Side-chain changes in an antibody Fv against a FeoA-like protein

An arginine on a strand of the target stood out at this site, with acidic VH side chains and a VL loop gathered around it. The target was a ferrous iron transporter FeoA-like domain-containing protein from unclassified Chloroflexota.

Target sequence: MQSLPVIPLADLKSGESATISALKAGRNINARLSTLGFTPGVMIYMTHNYGHGPIVVTVRDTRIALGRGEAQTILVTREKE

Starting Fv: VH: EVKLEESGGGLVQPGGSMKLSCAASGFDFSKYEMDWVRQSPEKGLEWVAEIYRPFGKLAIHYAESVKGRFTVSRDDSKSSVYLQMNSLRAEDTGIYYCSGDLFEYWGQGTLVTVSA VL: QVVLTQSPGIMSASPGEKVTITCSASSSVMAIYWFQQKPGTSPKLWIYSTSTLMSGVPARFRGSGSGTSYSLTISRMEAEDAATYYCQQNYLRPQTFGGGTKLEIK

All structures and binding effects described here were predicted by a model, and none is an experimental finding. Binder residues carry the prefix VH or VL, and unprefixed residues, such as that arginine, Arg63, belong to the target. Numbering is sequential along each chain and follows no antibody scheme.

1. Consider VL Tyr48→Gly. This framework tyrosine lay against His48 and Tyr50 and hydrogen-bonded to the His52 backbone. Relative to the starting design, predicted affinity was neither raised nor lowered, and the change was dropped. Glycine only grazed Tyr50, but VH Glu104 gained a hydrogen bond to His48 and VL Thr52 settled against Tyr50, which may have offset the missing ring.

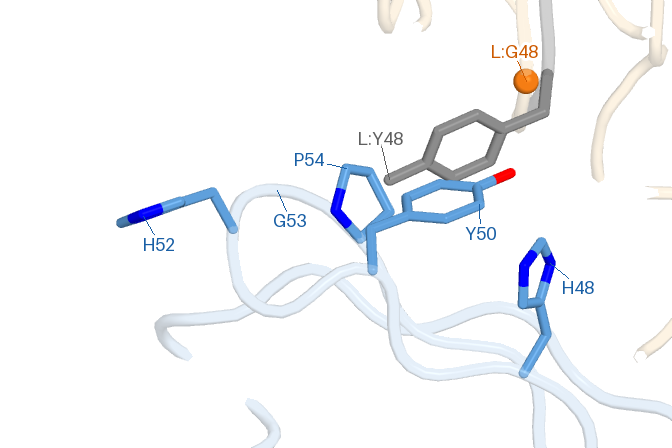
VL Tyr48→Gly, with the old side chain in gray, the new residue in orange, and target residues including His48, Tyr50 and His52 in blue. In every panel, a dashed line is a polar contact in that particular model; the text counts only contacts that most of the models share.

2. This step made VH Lys31→Arg in CDR-H1, where lysine touched Gly15 and had a backbone hydrogen bond with Tyr45. Modelled affinity was maintained, and lysine stayed. Arginine kept those contacts and added salt bridges to Glu16 and Glu81. Such pairs may barely repay the cost of shedding water and immobilizing flexible side chains.

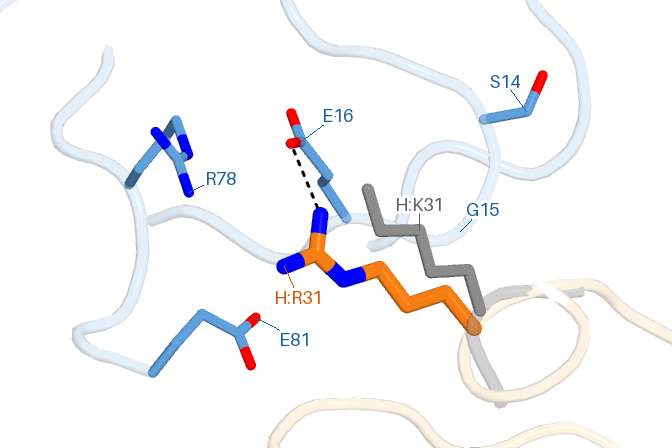
VH Lys31→Arg beside the target's Gly15, Glu16 and Glu81.

3. VH Tyr32→Lys replaced a CDR-H1 ring that rested on Ser14. With this change applied, binding was predicted to go up, and the variant became the current lead. Lysine rested on Ser14 too, so the contacts did not explain the gain.

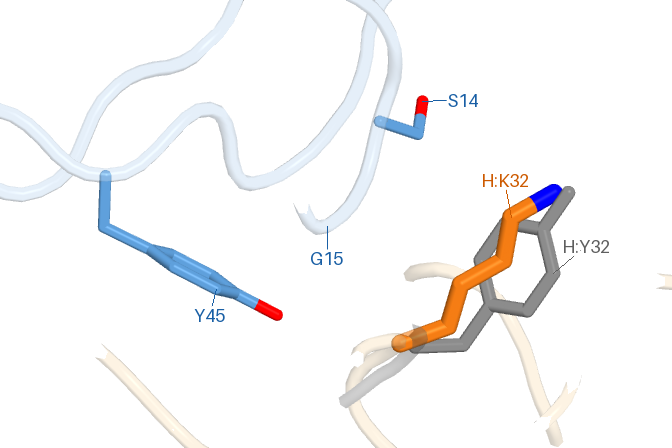
VH Tyr32→Lys with the target's Ser14, Gly15 and Y45's neighbouring surface residue positions drawn around it.

4. VL Tyr91→Ile altered a CDR-L3 residue that sat against Val56 and Ala65 in the current lead. Computed affinity after the change was improved, and isoleucine was carried forward. It contacted Val56 and Arg63, while VH Phe55 lost its contact with Ile44. A compact, branched hydrocarbon probably fitted beside the nonpolar Val56 better than the larger phenol had.

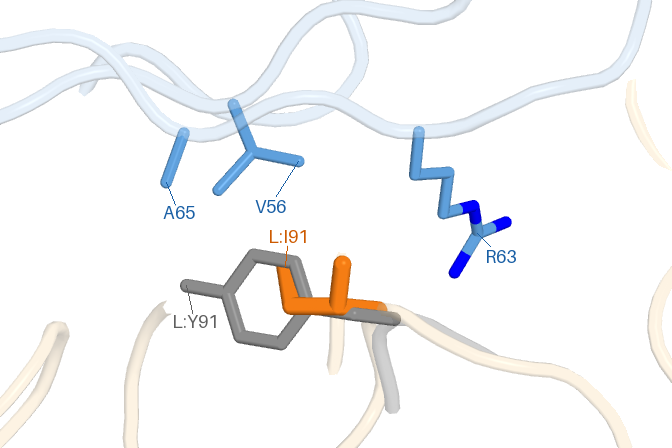
VL Tyr91→Ile near the target's Val56, Arg63 and Ala65.

5. Consider VH Glu33→Gln in CDR-H1. Glutamate formed a salt bridge with Arg63 and a backbone hydrogen bond with Tyr45. Relative to the current lead, predicted affinity was about the same, so glutamate remained. Glutamine preserved the backbone bond and hydrogen-bonded to Arg63. A neutral polar partner apparently sufficed, perhaps because VH Glu50 also offered that arginine a negative charge.

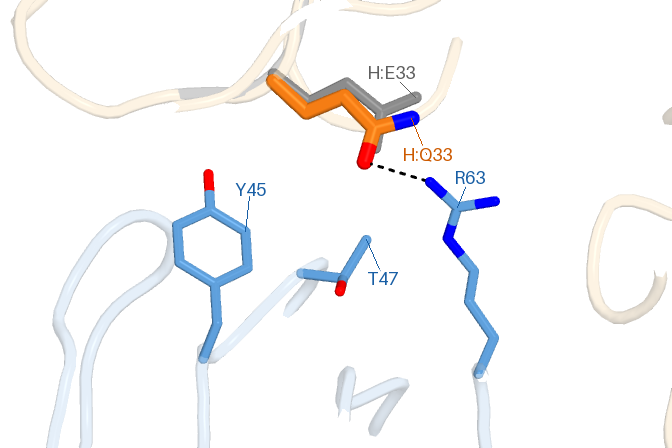
VH Glu33→Gln with the target's Tyr45, Thr47 and Arg63.

6. VH Lys31→Arg was tried again, now next to VH Lys32. The original lysine still met Gly15 and shared a backbone hydrogen bond with Tyr45. Modelled affinity was maintained, and the current lead stood. Arginine reproduced those contacts without the salt bridges of step 2, supporting the inference that they had contributed little.

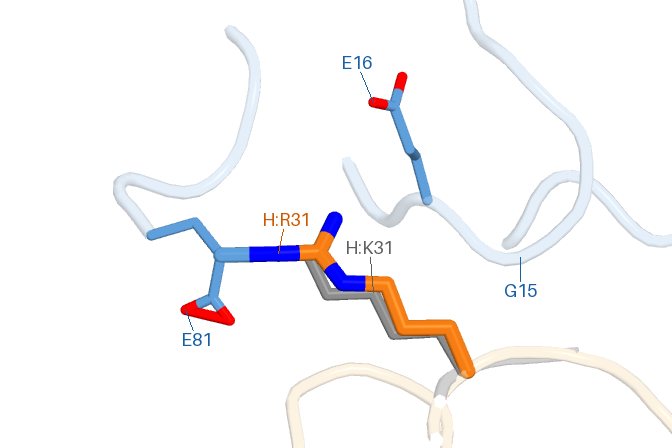
VH Lys31→Arg and the target residues Gly15, Glu16 and Glu81.

7. VL Leu92→Asn changed a CDR-L3 residue with no lasting hold on the target. With asparagine in place, binding was expected to stay flat, and the change was not kept. Asparagine likewise made no stable contact, which probably explained the tolerance. A backbone hydrogen bond appeared between VL Ser55 and Tyr50 without evident benefit.

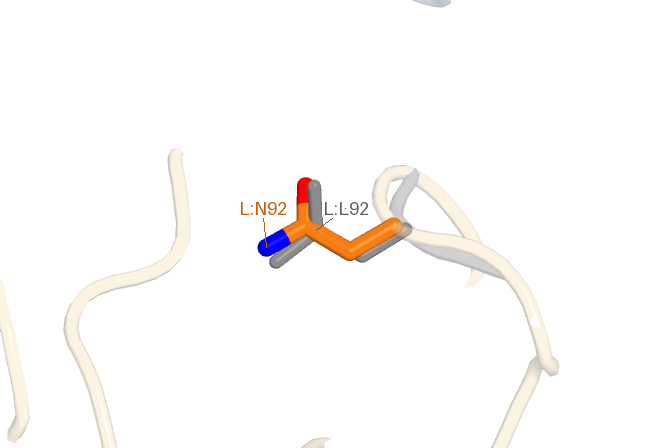
VL Leu92→Asn, with no target residue near enough to be drawn.

8. VH Asp101→Ser removed a charge from CDR-H3, where aspartate only brushed Ser14 and Thr47 in the current lead. Predicted affinity afterward was reduced, so aspartate was retained. Both the serine and VH Leu102 gained backbone hydrogen bonds with Tyr50, and the contacts therefore did not account for the loss. Aspartate may have helped through its charge or by shaping the loop.

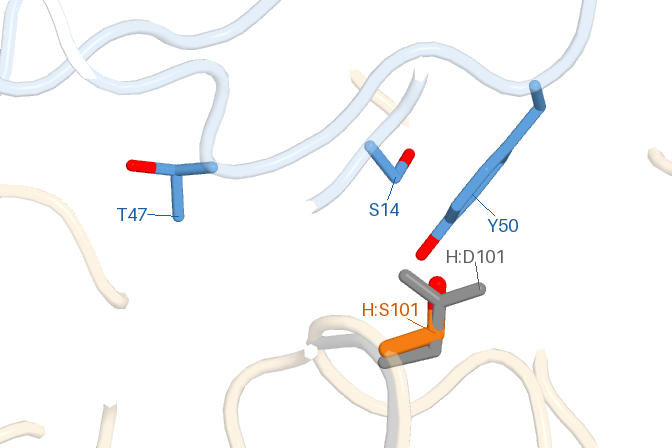
VH Asp101→Ser among the target's Ser14, Thr47 and Tyr50.

9. Consider VL Ile91→Arg, at the CDR-L3 position lying against Val56 and Arg63. Relative to the current lead, computed affinity was sharply lowered, and isoleucine stayed. The new arginine lost Val56 and touched only Arg63. Giving up nonpolar contact while bringing positive charges together was the likely cost.

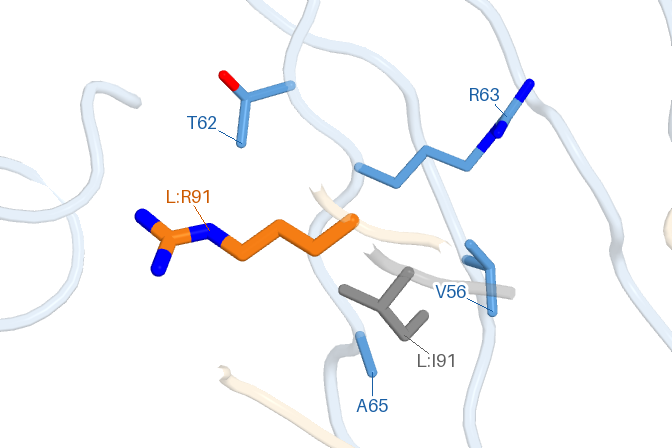
VL Ile91→Arg with the target's Val56, Thr62, Arg63 and Ala65.

10. This step made VH Lys32→Asn, replacing the CDR-H1 lysine that leaned on Ser14. Modelled affinity worsened, and lysine was kept. Asparagine merely skimmed Ser14, Gly15 and Tyr45, and was perhaps too short to settle against them. Since tyrosine had also reached Ser14, lysine's advantage may have involved charge or flexibility as well as length.

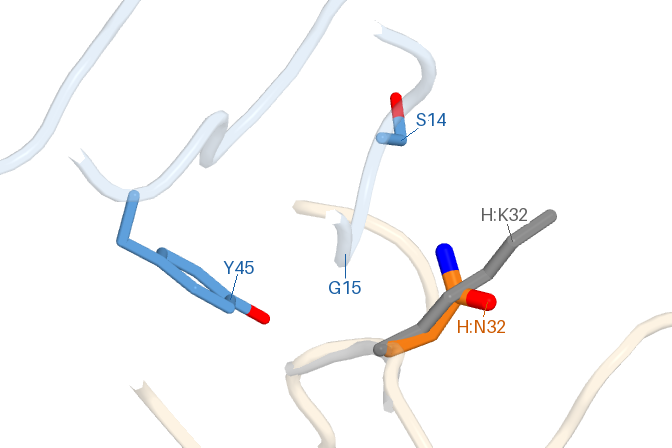
VH Lys32→Asn near the target's Ser14, Gly15 and Tyr45.

11. VL Tyr33→Trp enlarged a CDR-L1 aromatic residue that touched His48 and hydrogen-bonded to it. With this change applied, binding was predicted to go up, giving a new current lead. Tryptophan lay against Val56 instead, and VL Ser55 gained a backbone hydrogen bond with Tyr50. That bond had brought no evident gain in step 7, so the broad indole covering nonpolar Val56 was the likelier cause.

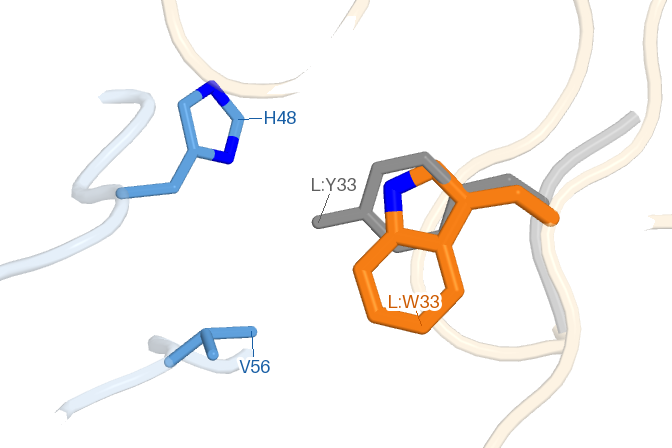
VL Tyr33→Trp beside the target's His48 and Val56.

12. VL Arg93→Asn replaced a CDR-L3 arginine that formed a salt bridge with Asp61 and hydrogen-bonded to its backbone, while sitting near the like charge of Arg63. Predicted affinity after the change was greatly reduced, and arginine remained. Asparagine found no stable partner. Although VH Phe55 gained contact with Tyr45, hydrogen bonds were lost between VH Glu33 and Tyr45, VH Tyr52 and Asp61, and VH Phe55 and Ser17. The arginine's grip on Asp61 seemed to outweigh any repulsion and to help seat VH as well.

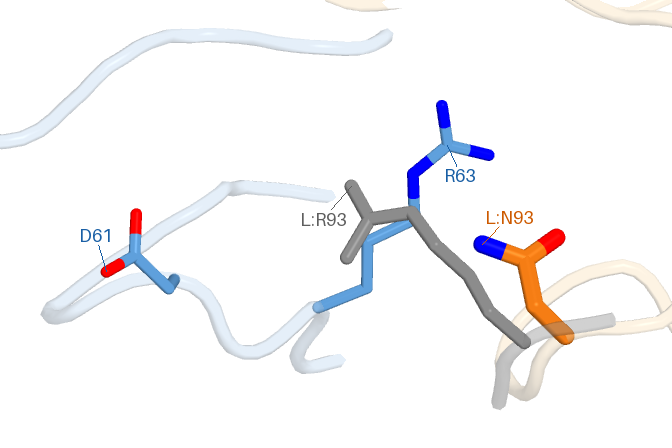
VL Arg93→Asn with the target's Asp61 and Arg63.

13. Consider VL Leu53→Thr in CDR-L2, where leucine made no persistent contact with the target. Computed affinity was neither raised nor lowered, and the current lead was unchanged. Threonine only brushed His52, suggesting that the position was too peripheral for this swap to matter.

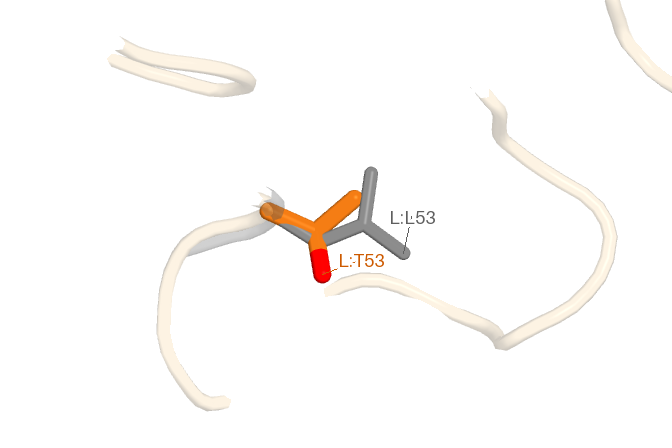
VL Leu53→Thr, with no target residue within drawing distance.

14. This step made VL Thr52→Asp in CDR-L2, where threonine lightly touched His52, Gly53 and Pro54. Modelled affinity worsened, so threonine stayed. Aspartate still grazed Gly53 and Pro54, but VH Phe55 left Ala18, and hydrogen bonds disappeared between VH Glu33 and Tyr45 and between VH Asp101 and Ser14. A charge without a partner may have shifted the whole Fv, though the local contacts gave no clear explanation.

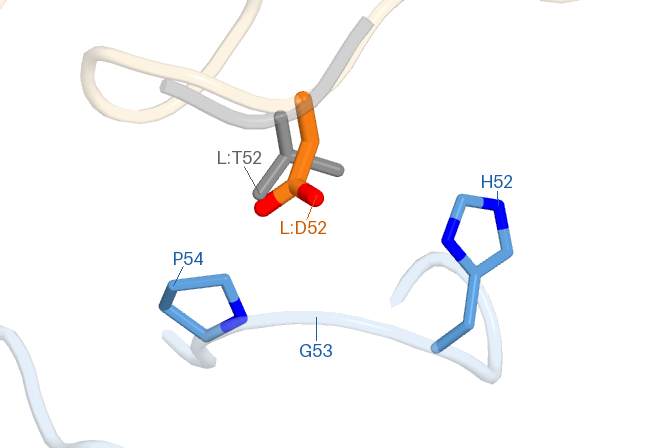
VL Thr52→Asp by the target's His52, Gly53 and Pro54.

15. VL Asn90→Lys changed a CDR-L3 residue that shared a backbone hydrogen bond with Arg63. With lysine in place, binding was expected to go down, and asparagine was retained. The backbone bond survived, and VL Tyr48 gained a hydrogen bond to the His48 backbone, while VH Asp101 lost its bond to Ser14. A longer, positive side chain was probably unwelcome near Arg63.

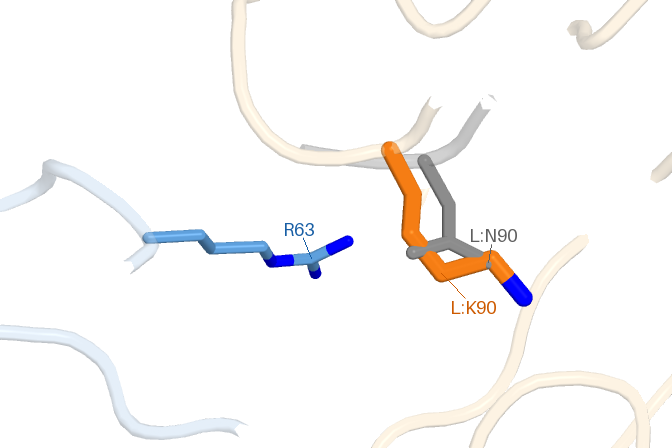
VL Asn90→Lys next to the target's Arg63.

The best design overall came from step 11 and combined VH Tyr32→Lys, VL Tyr91→Ile and VL Tyr33→Trp. It was predicted to bind far better than the starting Fv, although its interface was modelled with only moderate confidence.

Final Fv: VH: EVKLEESGGGLVQPGGSMKLSCAASGFDFSKKEMDWVRQSPEKGLEWVAEIYRPFGKLAIHYAESVKGRFTVSRDDSKSSVYLQMNSLRAEDTGIYYCSGDLFEYWGQGTLVTVSA VL: QVVLTQSPGIMSASPGEKVTITCSASSSVMAIWWFQQKPGTSPKLWIYSTSTLMSGVPARFRGSGSGTSYSLTISRMEAEDAATYYCQQNILRPQTFGGGTKLEIK

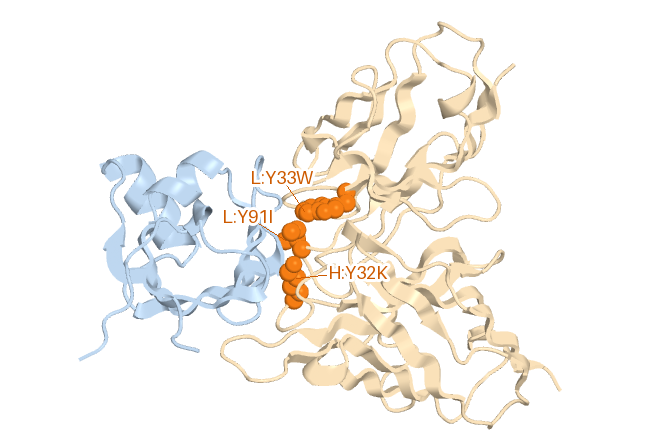
The final complex, with the target in pale blue, the binder in pale orange, and the side chains that differ from the start as orange spheres.

The predictions favored nonpolar cover for Val56, supplied by a large aromatic at VL Trp33 and a branched aliphatic at VL Ile91, alongside VH Leu102. They also favored a long, positive side chain at VL Arg93 to hold Asp61. Arg63 was met by VH Glu33 and VH Glu50, and a neutral amide served about as well at the former. VH Lys32 and VH Asp101 were preferred near Ser14, for less certain reasons. VH Tyr52 and VH Pro54 on Tyr45, and VH Phe55 on the patch around Ala18 and Met43, also carried the modelled interface, but were never varied.

The predictions argued against new positive charge beside Arg63 at VL positions 90 and 91, an acid at VL position 52, and a short amide in place of VL Arg93 or VH Lys32. Added salt bridges or hydrogen bonds were no assurance of better predicted binding, whereas both changes that placed a more hydrophobic side chain against Val56 were favored.